The target was a DUF306 domain-containing protein from Neoroseomonas.

Target sequence: MPLSRRSAMLACLALTAAPAAFAQAPSNLSGHWRTDAIGAARLPATPHPDITFGAEGRAYGSSGCSRFMGGFTLDGAALRFDPIAGTRMACEPPAMEVEQRFLDALAAVRGWRLEGPALLLTDGTGATVLRLLRAEAG

Starting nanobody (VHH), numbered sequentially along the chain: QVQLVESGGGLVQAGGSLRLSCVVSGSFSDLYFIGWYRQAPGKQRELVAAIDSLGITQYVDSVKGRFTISKDNAKKTVYLQMNSLKPEDTADYFCNLLILGARNPEVWGQGTQVTVSS

Structure prediction before any mutation:
Amino acid sequence: MPLSRRSAMLACLALTAAPAAFAQAPSNLSGHWRTDAIGAARLPATPHPDITFGAEGRAYGSSGCSRFMGGFTLDGAALRFDPIAGTRMACEPPAMEVEQRFLDALAAVRGWRLEGPALLLTDGTGATVLRLLRAEAG
Amino acid sequence: QVQLVESGGGLVQAGGSLRLSCVVSGSFSDLYFIGWYRQAPGKQRELVAAIDSLGITQYVDSVKGRFTISKDNAKKTVYLQMNSLKPEDTADYFCNLLILGARNPEVWGQGTQVTVSS
Repeated sequence: MPLSRRSAMLACLALTAAPAAFAQAPSNLSGHWRTDAIGAARLPATPHPDITFGAEGRAYGSSGCSRFMGGFTLDGAALRFDPIAGTRMACEPPAMEVEQRFLDALAAVRGWRLEGPALLLTDGTGATVLRLLRAEAG
Repeated sequence: QVQLVESGGGLVQAGGSLRLSCVVSGSFSDLYFIGWYRQAPGKQRELVAAIDSLGITQYVDSVKGRFTISKDNAKKTVYLQMNSLKPEDTADYFCNLLILGARNPEVWGQGTQVTVSS
């Protein structure tokens, strides 16, 4: 008796569920986040840039040296910042360097996801450009 | 068209006080920074104090505790209260408005001179 081959044609068409598809800043994204790493590098003890995802698609915070704000748009896991505006405070070099890296990273953001307690902001290739933790609410 | 008009500069003795005003005319978006920069002769223009549309303030270290920025939305005016003035505060002071999402996002006033005599 010939063994039947399993013709398991399994087009495993289990599409991975898209990350949460929120059109507005959902509760798990909204609020205040403190930067833990920019790209692969951890930050020094200070400064730690922060960002708040606020109402009406507005983001704001500190880049480590200056204050910044800008608009953002969401479409599911897609996230993009409009051009960021900020004050031009003069700070000592560690803070100025952190500021430049943070602002460059924000400009590159194209997506977001949660990984445990961390918010990961990703570029167009899916590489993490910012890793953030919720800022302590008190 | 947005315009900024500064006033309140002048000559003052060290330890004195001045209040600068910046009156904003025209319409612009709800998301902005407005503040004061200064430029002493031969130096680069530096931020002194800023306040954003949310009311959050920022100061350069050399003026913390001496200068206070505030705004009056009804009068469309931003103030810089300058106390305990020092000769190193001598500069042209410029109001600056940075408007998010505008085609021409940055507007400068013409400046007001502050001179602090020793």

All structures and binding outcomes here were predictions from modeled complexes of target and binder, not measurements.

The first mutant, L100V in the binder's CDR3, was predicted to be strongly beneficial and became the running best. Leucine had rested against target M69, G70 and A85. Valine kept M69 and A85 but gave up G70, and binder F33 lost its contact with target G86. A shorter hydrophobic side chain may have fitted this patch more comfortably, though the contacts alone did not explain so large a gain.

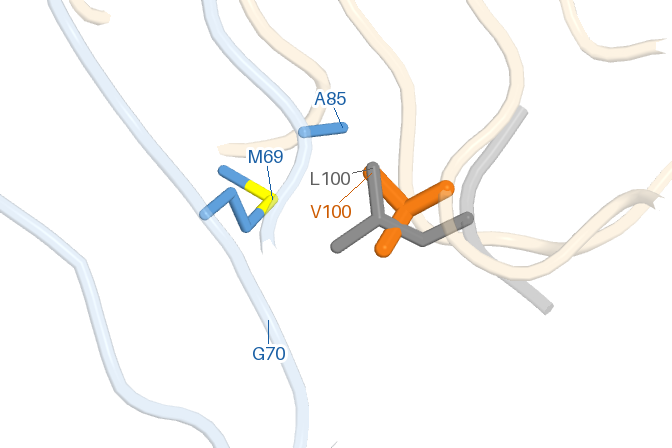
L100V beside target M69, G70 and A85, with the old side chain in gray, the new one in orange and target residues in blue. These views use one predicted model apiece and draw its polar contacts as dashes; the discussion ignores those that don't recur across predictions.

Set against the running best, the CDR3 mutant L98H was far inferior in predicted binding. Leucine had packed against target A85 and G86, whereas histidine touched A85 and hydrogen-bonded to the G86 backbone. Binder F33 also gained target A85 and G86, and binder D52 formed a salt bridge with target R67. These additions apparently did not make up for replacing leucine with a polar ring in these surroundings.

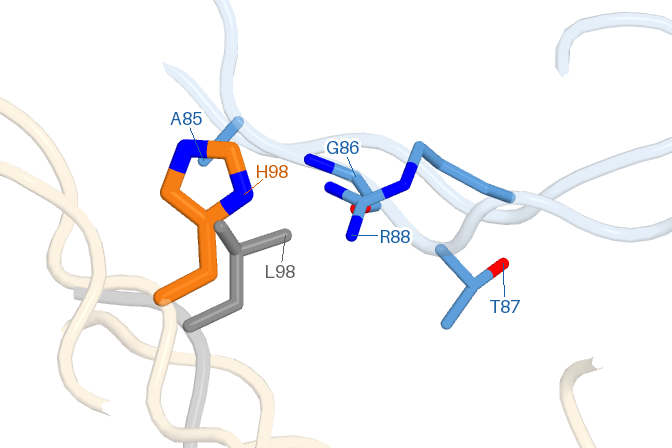
L98H with target A85, G86, T87 and R88.

After L54I in CDR2, the modeled interface was plausibly about as stable as before. Isoleucine lay against target Y60 and M69 just as leucine had, suggesting that this spot accepted either branching pattern in a side chain of that size. The running best kept L54.

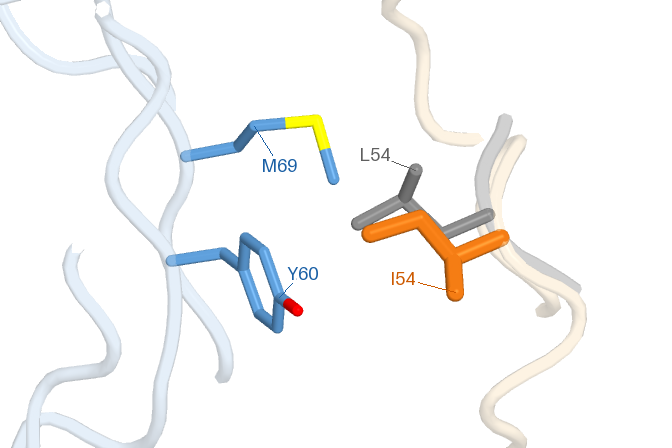
L54I with target Y60 and M69.

Together, F33I in CDR1, L54I in CDR2 and I99V in CDR3 left the binder's predicted hold looser than that of the running best. The F33 ring had lain across target R67, F68, M69 and T87, but isoleucine only grazed M69, A85, G86 and T87. Binder position 54 kept its partners, and position 99 had no steady target contact before or after. Thinner packing at 33 was a likely cause, although this mutant did not separate the substitutions.

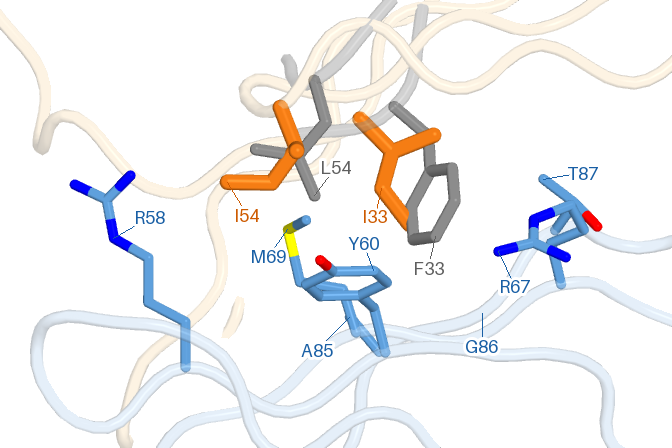
F33I and L54I with target R58, Y60, R67, M69, A85, G86 and T87.

Under D52Y in CDR2, computed affinity moved sharply downward. Aspartate had sat against target M69, and the tyrosine mutant could not be placed on the target with confidence. The ring may have been too bulky for the site, but there were no reliable contacts to confirm this.

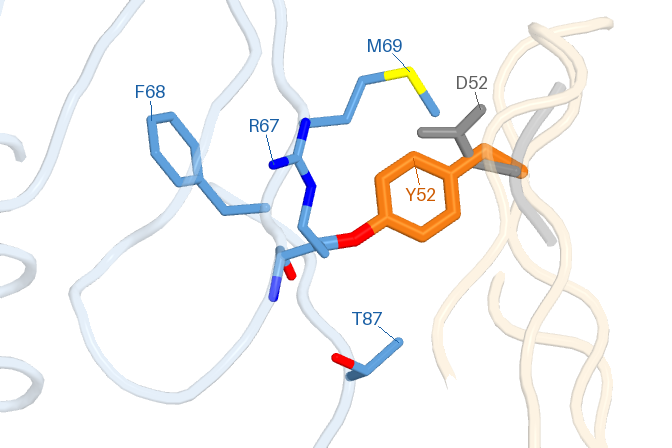
D52Y with target R67, F68, M69 and T87.

Predicted affinity for the L98G mutant went down steeply. Glycine removed the CDR3 side chain that had covered target A85 and G86, and no dependable binding arrangement emerged. Lost packing and a more flexible backbone could both have contributed.

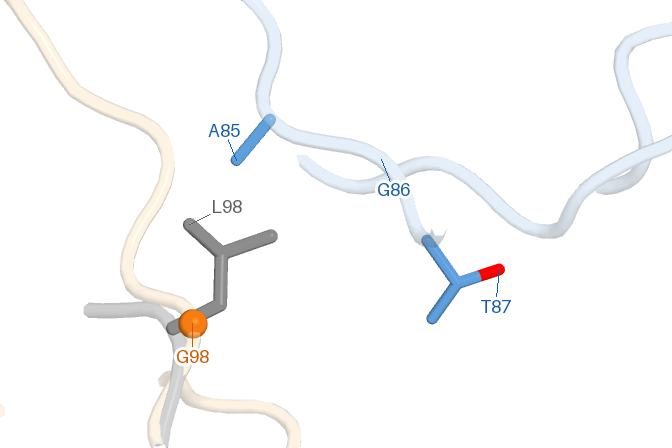
L98G laid onto the earlier design's pose, with target A85, G86 and T87.

The computed verdict on D52Q was that it was detrimental. Glutamine preserved the contact with target M69 and added a hydrogen bond to target R67. Elsewhere, binder F33 gained target G86 while binder L54 lost target M69. The longer side chain may have disturbed neighboring CDR2 packing, or the negative charge may have been missed near R67.

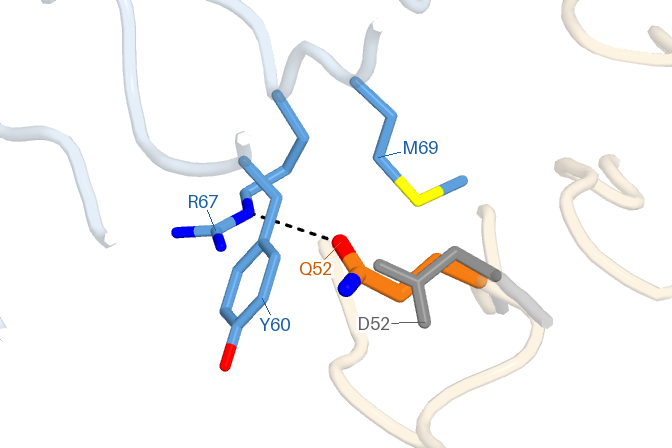
D52Q with target Y60, R67 and M69.

The L98F mutant was compared with the running best, and its modeled binding was inferior. Phenylalanine kept leucine's contact with target A85 but not with G86. Binder F33 picked up both of those residues, and binder framework residue Y37 hydrogen-bonded to target R88. Hydrophobicity alone seemed insufficient at position 98, where shape probably mattered too.

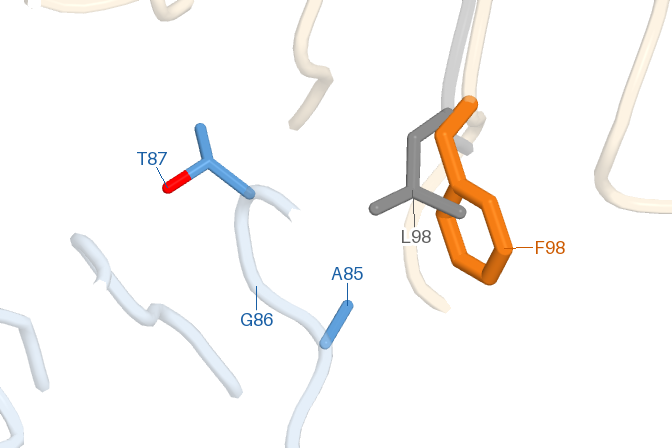
L98F with target A85, G86 and T87.

With D52E, L98H and I99V combined, the predicted interface was plausibly much less stable. Glutamate stayed on target M69 and added a salt bridge to R67. Histidine kept target A85 and exchanged packing on G86 for a hydrogen bond to its backbone, while V99 just brushed A85. Binder F33 gained target A85 and G86, and binder V100 reached target G70, but binder L54 lost target M69. The L98H substitution had been very costly alone and may have accounted for much of this result.

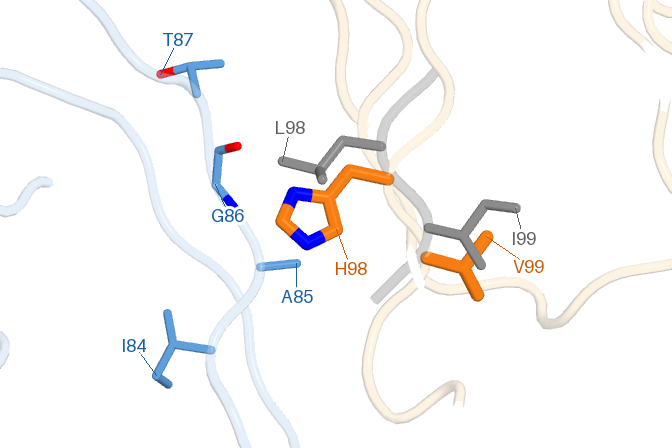
L98H and I99V with target I84, A85, G86 and T87.

Y32R in CDR1 left the binder's expected grip on the target far looser. Tyrosine had made only glancing contact with target M69, and the arginine mutant's position on the target was uncertain. So slight a contact did not explain the loss, and the aromatic ring may instead have supported the shape of the loop.

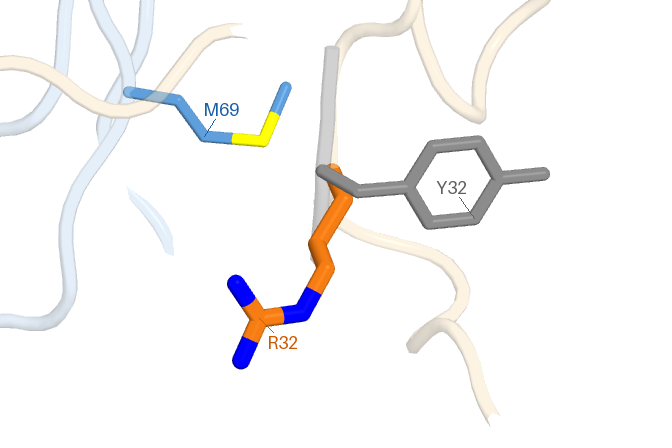
Y32R laid onto the earlier design's pose, with target M69.

With Q58D in CDR2, predicted affinity moved downward. Binder Q58 had packed against target R67, T87 and M89 and hydrogen-bonded to T87. Aspartate retained only M89, although binder F33 gained target G86. Shorter and lacking an amide donor, aspartate probably could not span these residues as glutamine had. The running best still carried L100V alone.

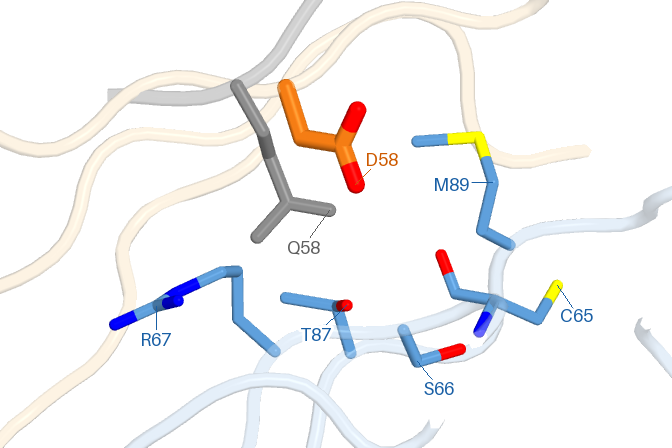
Q58D with target C65, S66, R67, T87 and M89.

Predicted affinity for the CDR1 mutant L31R went up, and the substitution joined L100V in the running best. Arginine kept leucine's packing against target R58 and M69 and added a hydrogen bond to the backbone of target E56. Binder L54 also gained target R58. Arginine's long stem seemed to stand in for leucine while its tip reached a new partner, apparently outweighing the nearby positive charge of R58.

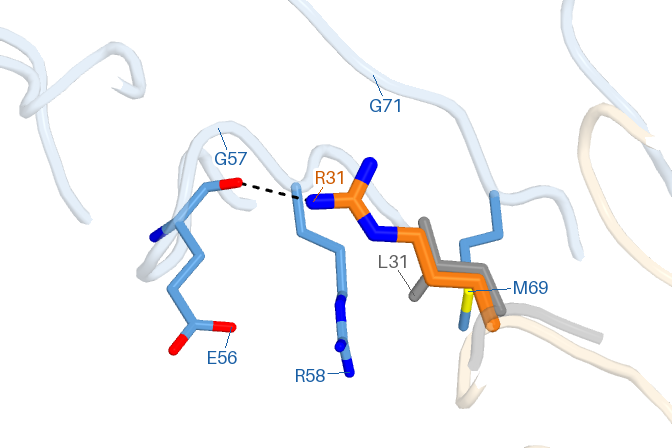
L31R with target E56, G57, R58, M69 and G71.

Assessed alone on this running best, F33I was predicted to be detrimental. Phenylalanine's contacts with target R67, F68, M69 and T87 gave way to isoleucine's with A85 and G86, and binder Y37 gained a hydrogen bond to the backbone of target R88. In this setting the smaller side chain no longer reached the target strand carrying R67 to M69, which probably explained the loss.

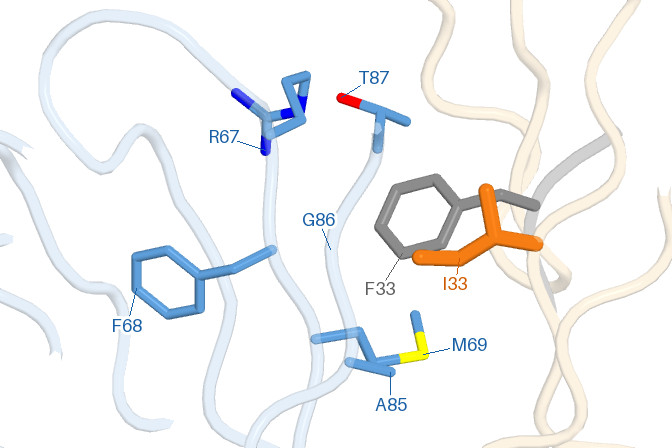
F33I with target R67, F68, M69, A85, G86 and T87.

L98H was next set against the running best that carried R31, and its computed binding was inferior. Where leucine had covered target A85 and G86, histidine touched only A85, this time without a backbone hydrogen bond. Binder F33 gained G86. A polar ring lacking a polar partner on the target was likely a poor exchange for leucine.

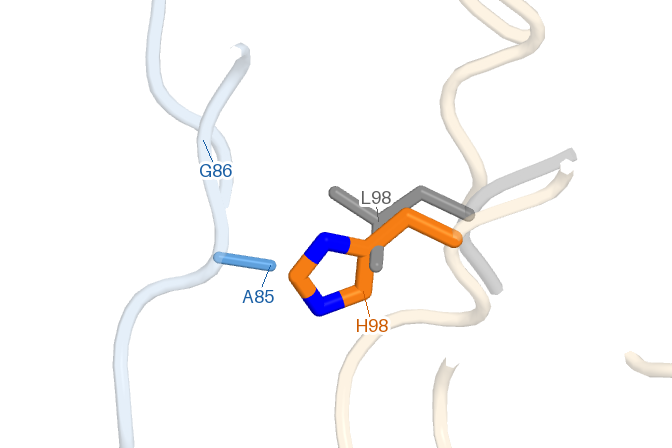
L98H with target A85 and G86.

After F33I, L98H and V100A together, the modeled interface was plausibly more stable, and all three entered the running best. Binder I33 lacked phenylalanine's contact with target R67 but kept F68, M69 and T87 and added A85 and G86. Binder H98 lay against target A85 and hydrogen-bonded to the G86 backbone, while binder position 100 moved from target M69 and A85 to I84.

Elsewhere, binder G101 formed a backbone-to-backbone hydrogen bond with target P83, and binder Y37 bonded to the backbone of target R88. Binder R31 traded packing on target R58 for G71, and binder L47 lost target R88. Since F33I and L98H had each been unfavorable alone, the substitutions appeared to depend on one another. The smaller residues at 33 and 100 may have let CDR3 settle along the target loop in a way that suited histidine, but no mutant isolated V100A.

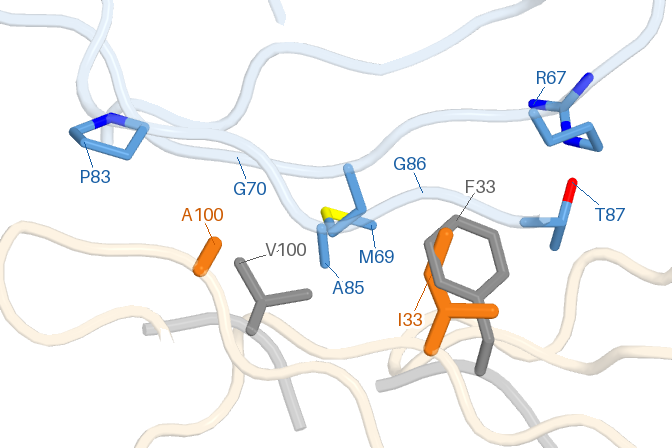
F33I and V100A with target R67, M69, G70, P83, A85, G86 and T87.

D52H left the binder's predicted hold looser than that of the new running best. Histidine touched target M69 as aspartate had, so the contacts offered no explanation. Every replacement tried at this position was larger than aspartate, which hinted at limited room.

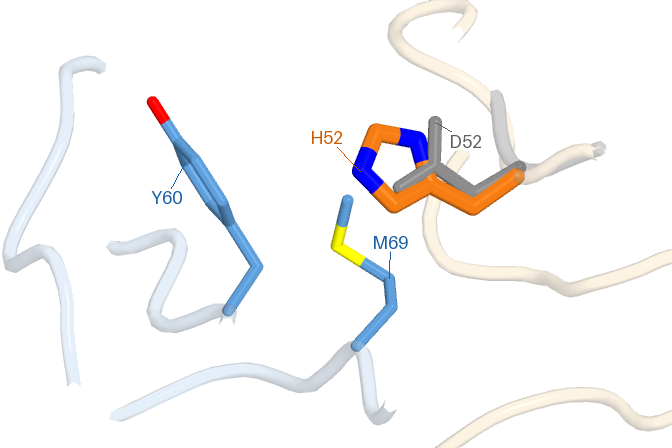
D52H with target Y60 and M69.

Under L54A, modeled affinity fell, and leucine was retained. It had spanned target R58, Y60 and M69, whereas alanine reached only Y60. The backbone of binder S53 gained a hydrogen bond to target R58, and binder R31 packed against R58 without the close approach of like charges. These adjustments apparently did not repay the lost hydrophobic coverage.

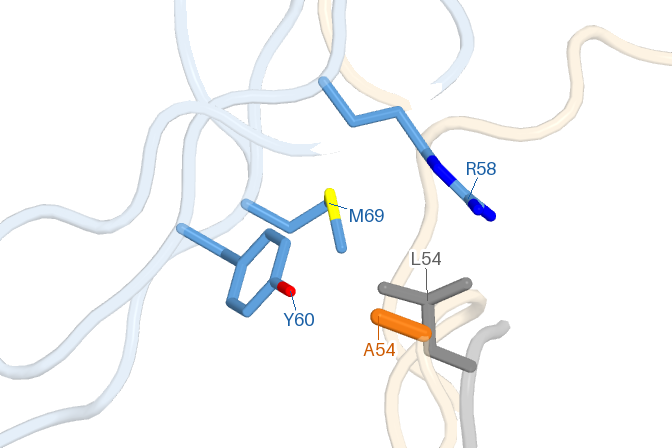
L54A with target R58, Y60 and M69.

The overall best design carried L31R, F33I, L98H and L100A relative to the start. It was predicted to bind far better than the starting nanobody, and its interface was modeled with confidence.

Final sequence: QVQLVESGGGLVQAGGSLRLSCVVSGSFSDRYIIGWYRQAPGKQRELVAAIDSLGITQYVDSVKGRFTISKDNAKKTVYLQMNSLKPEDTADYFCNLHIAGARNPEVWGQGTQVTVSS

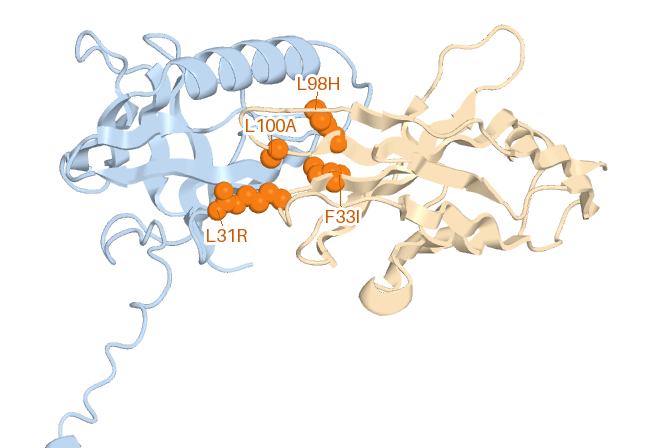
The whole final complex, with the target in pale blue, the binder in pale orange and side chains that differ from the start as orange spheres.

Overall, the predictions favored a binder that covered the target's strands around M69 and hydrogen-bonded to the backbone of its loop from P83 to R88. At the center, they favored a branched hydrophobic I33, a hydrogen-bonding H98 and a small A100, taken as a set. In the binder's CDR2, they preferred a compact aspartate at 52, a leucine-sized hydrophobic residue at 54 and a glutamine at 58 that reached target T87 and the C65 backbone. At binder position 31, they favored an arginine long enough to reach the backbone of target E56.

Binder positions that were never varied also carried the final interface. D30 and E106 formed salt bridges with target R58 and R88, respectively, while binder Y37, G101 and N104 bonded to the target loop's backbone. Hydrophobic binder residues L47 and V60 met target M89, and binder I56 lay against target Y60 and R67.

The predictions disfavored larger residues at binder position 52, shortened side chains at 54 or 58, arginine at 32, glycine or phenylalanine at 98, and either F33I or L98H alone. An added hydrogen bond or salt bridge did not by itself ensure better predicted binding, which seemed to depend more on how neighboring side chains fitted together.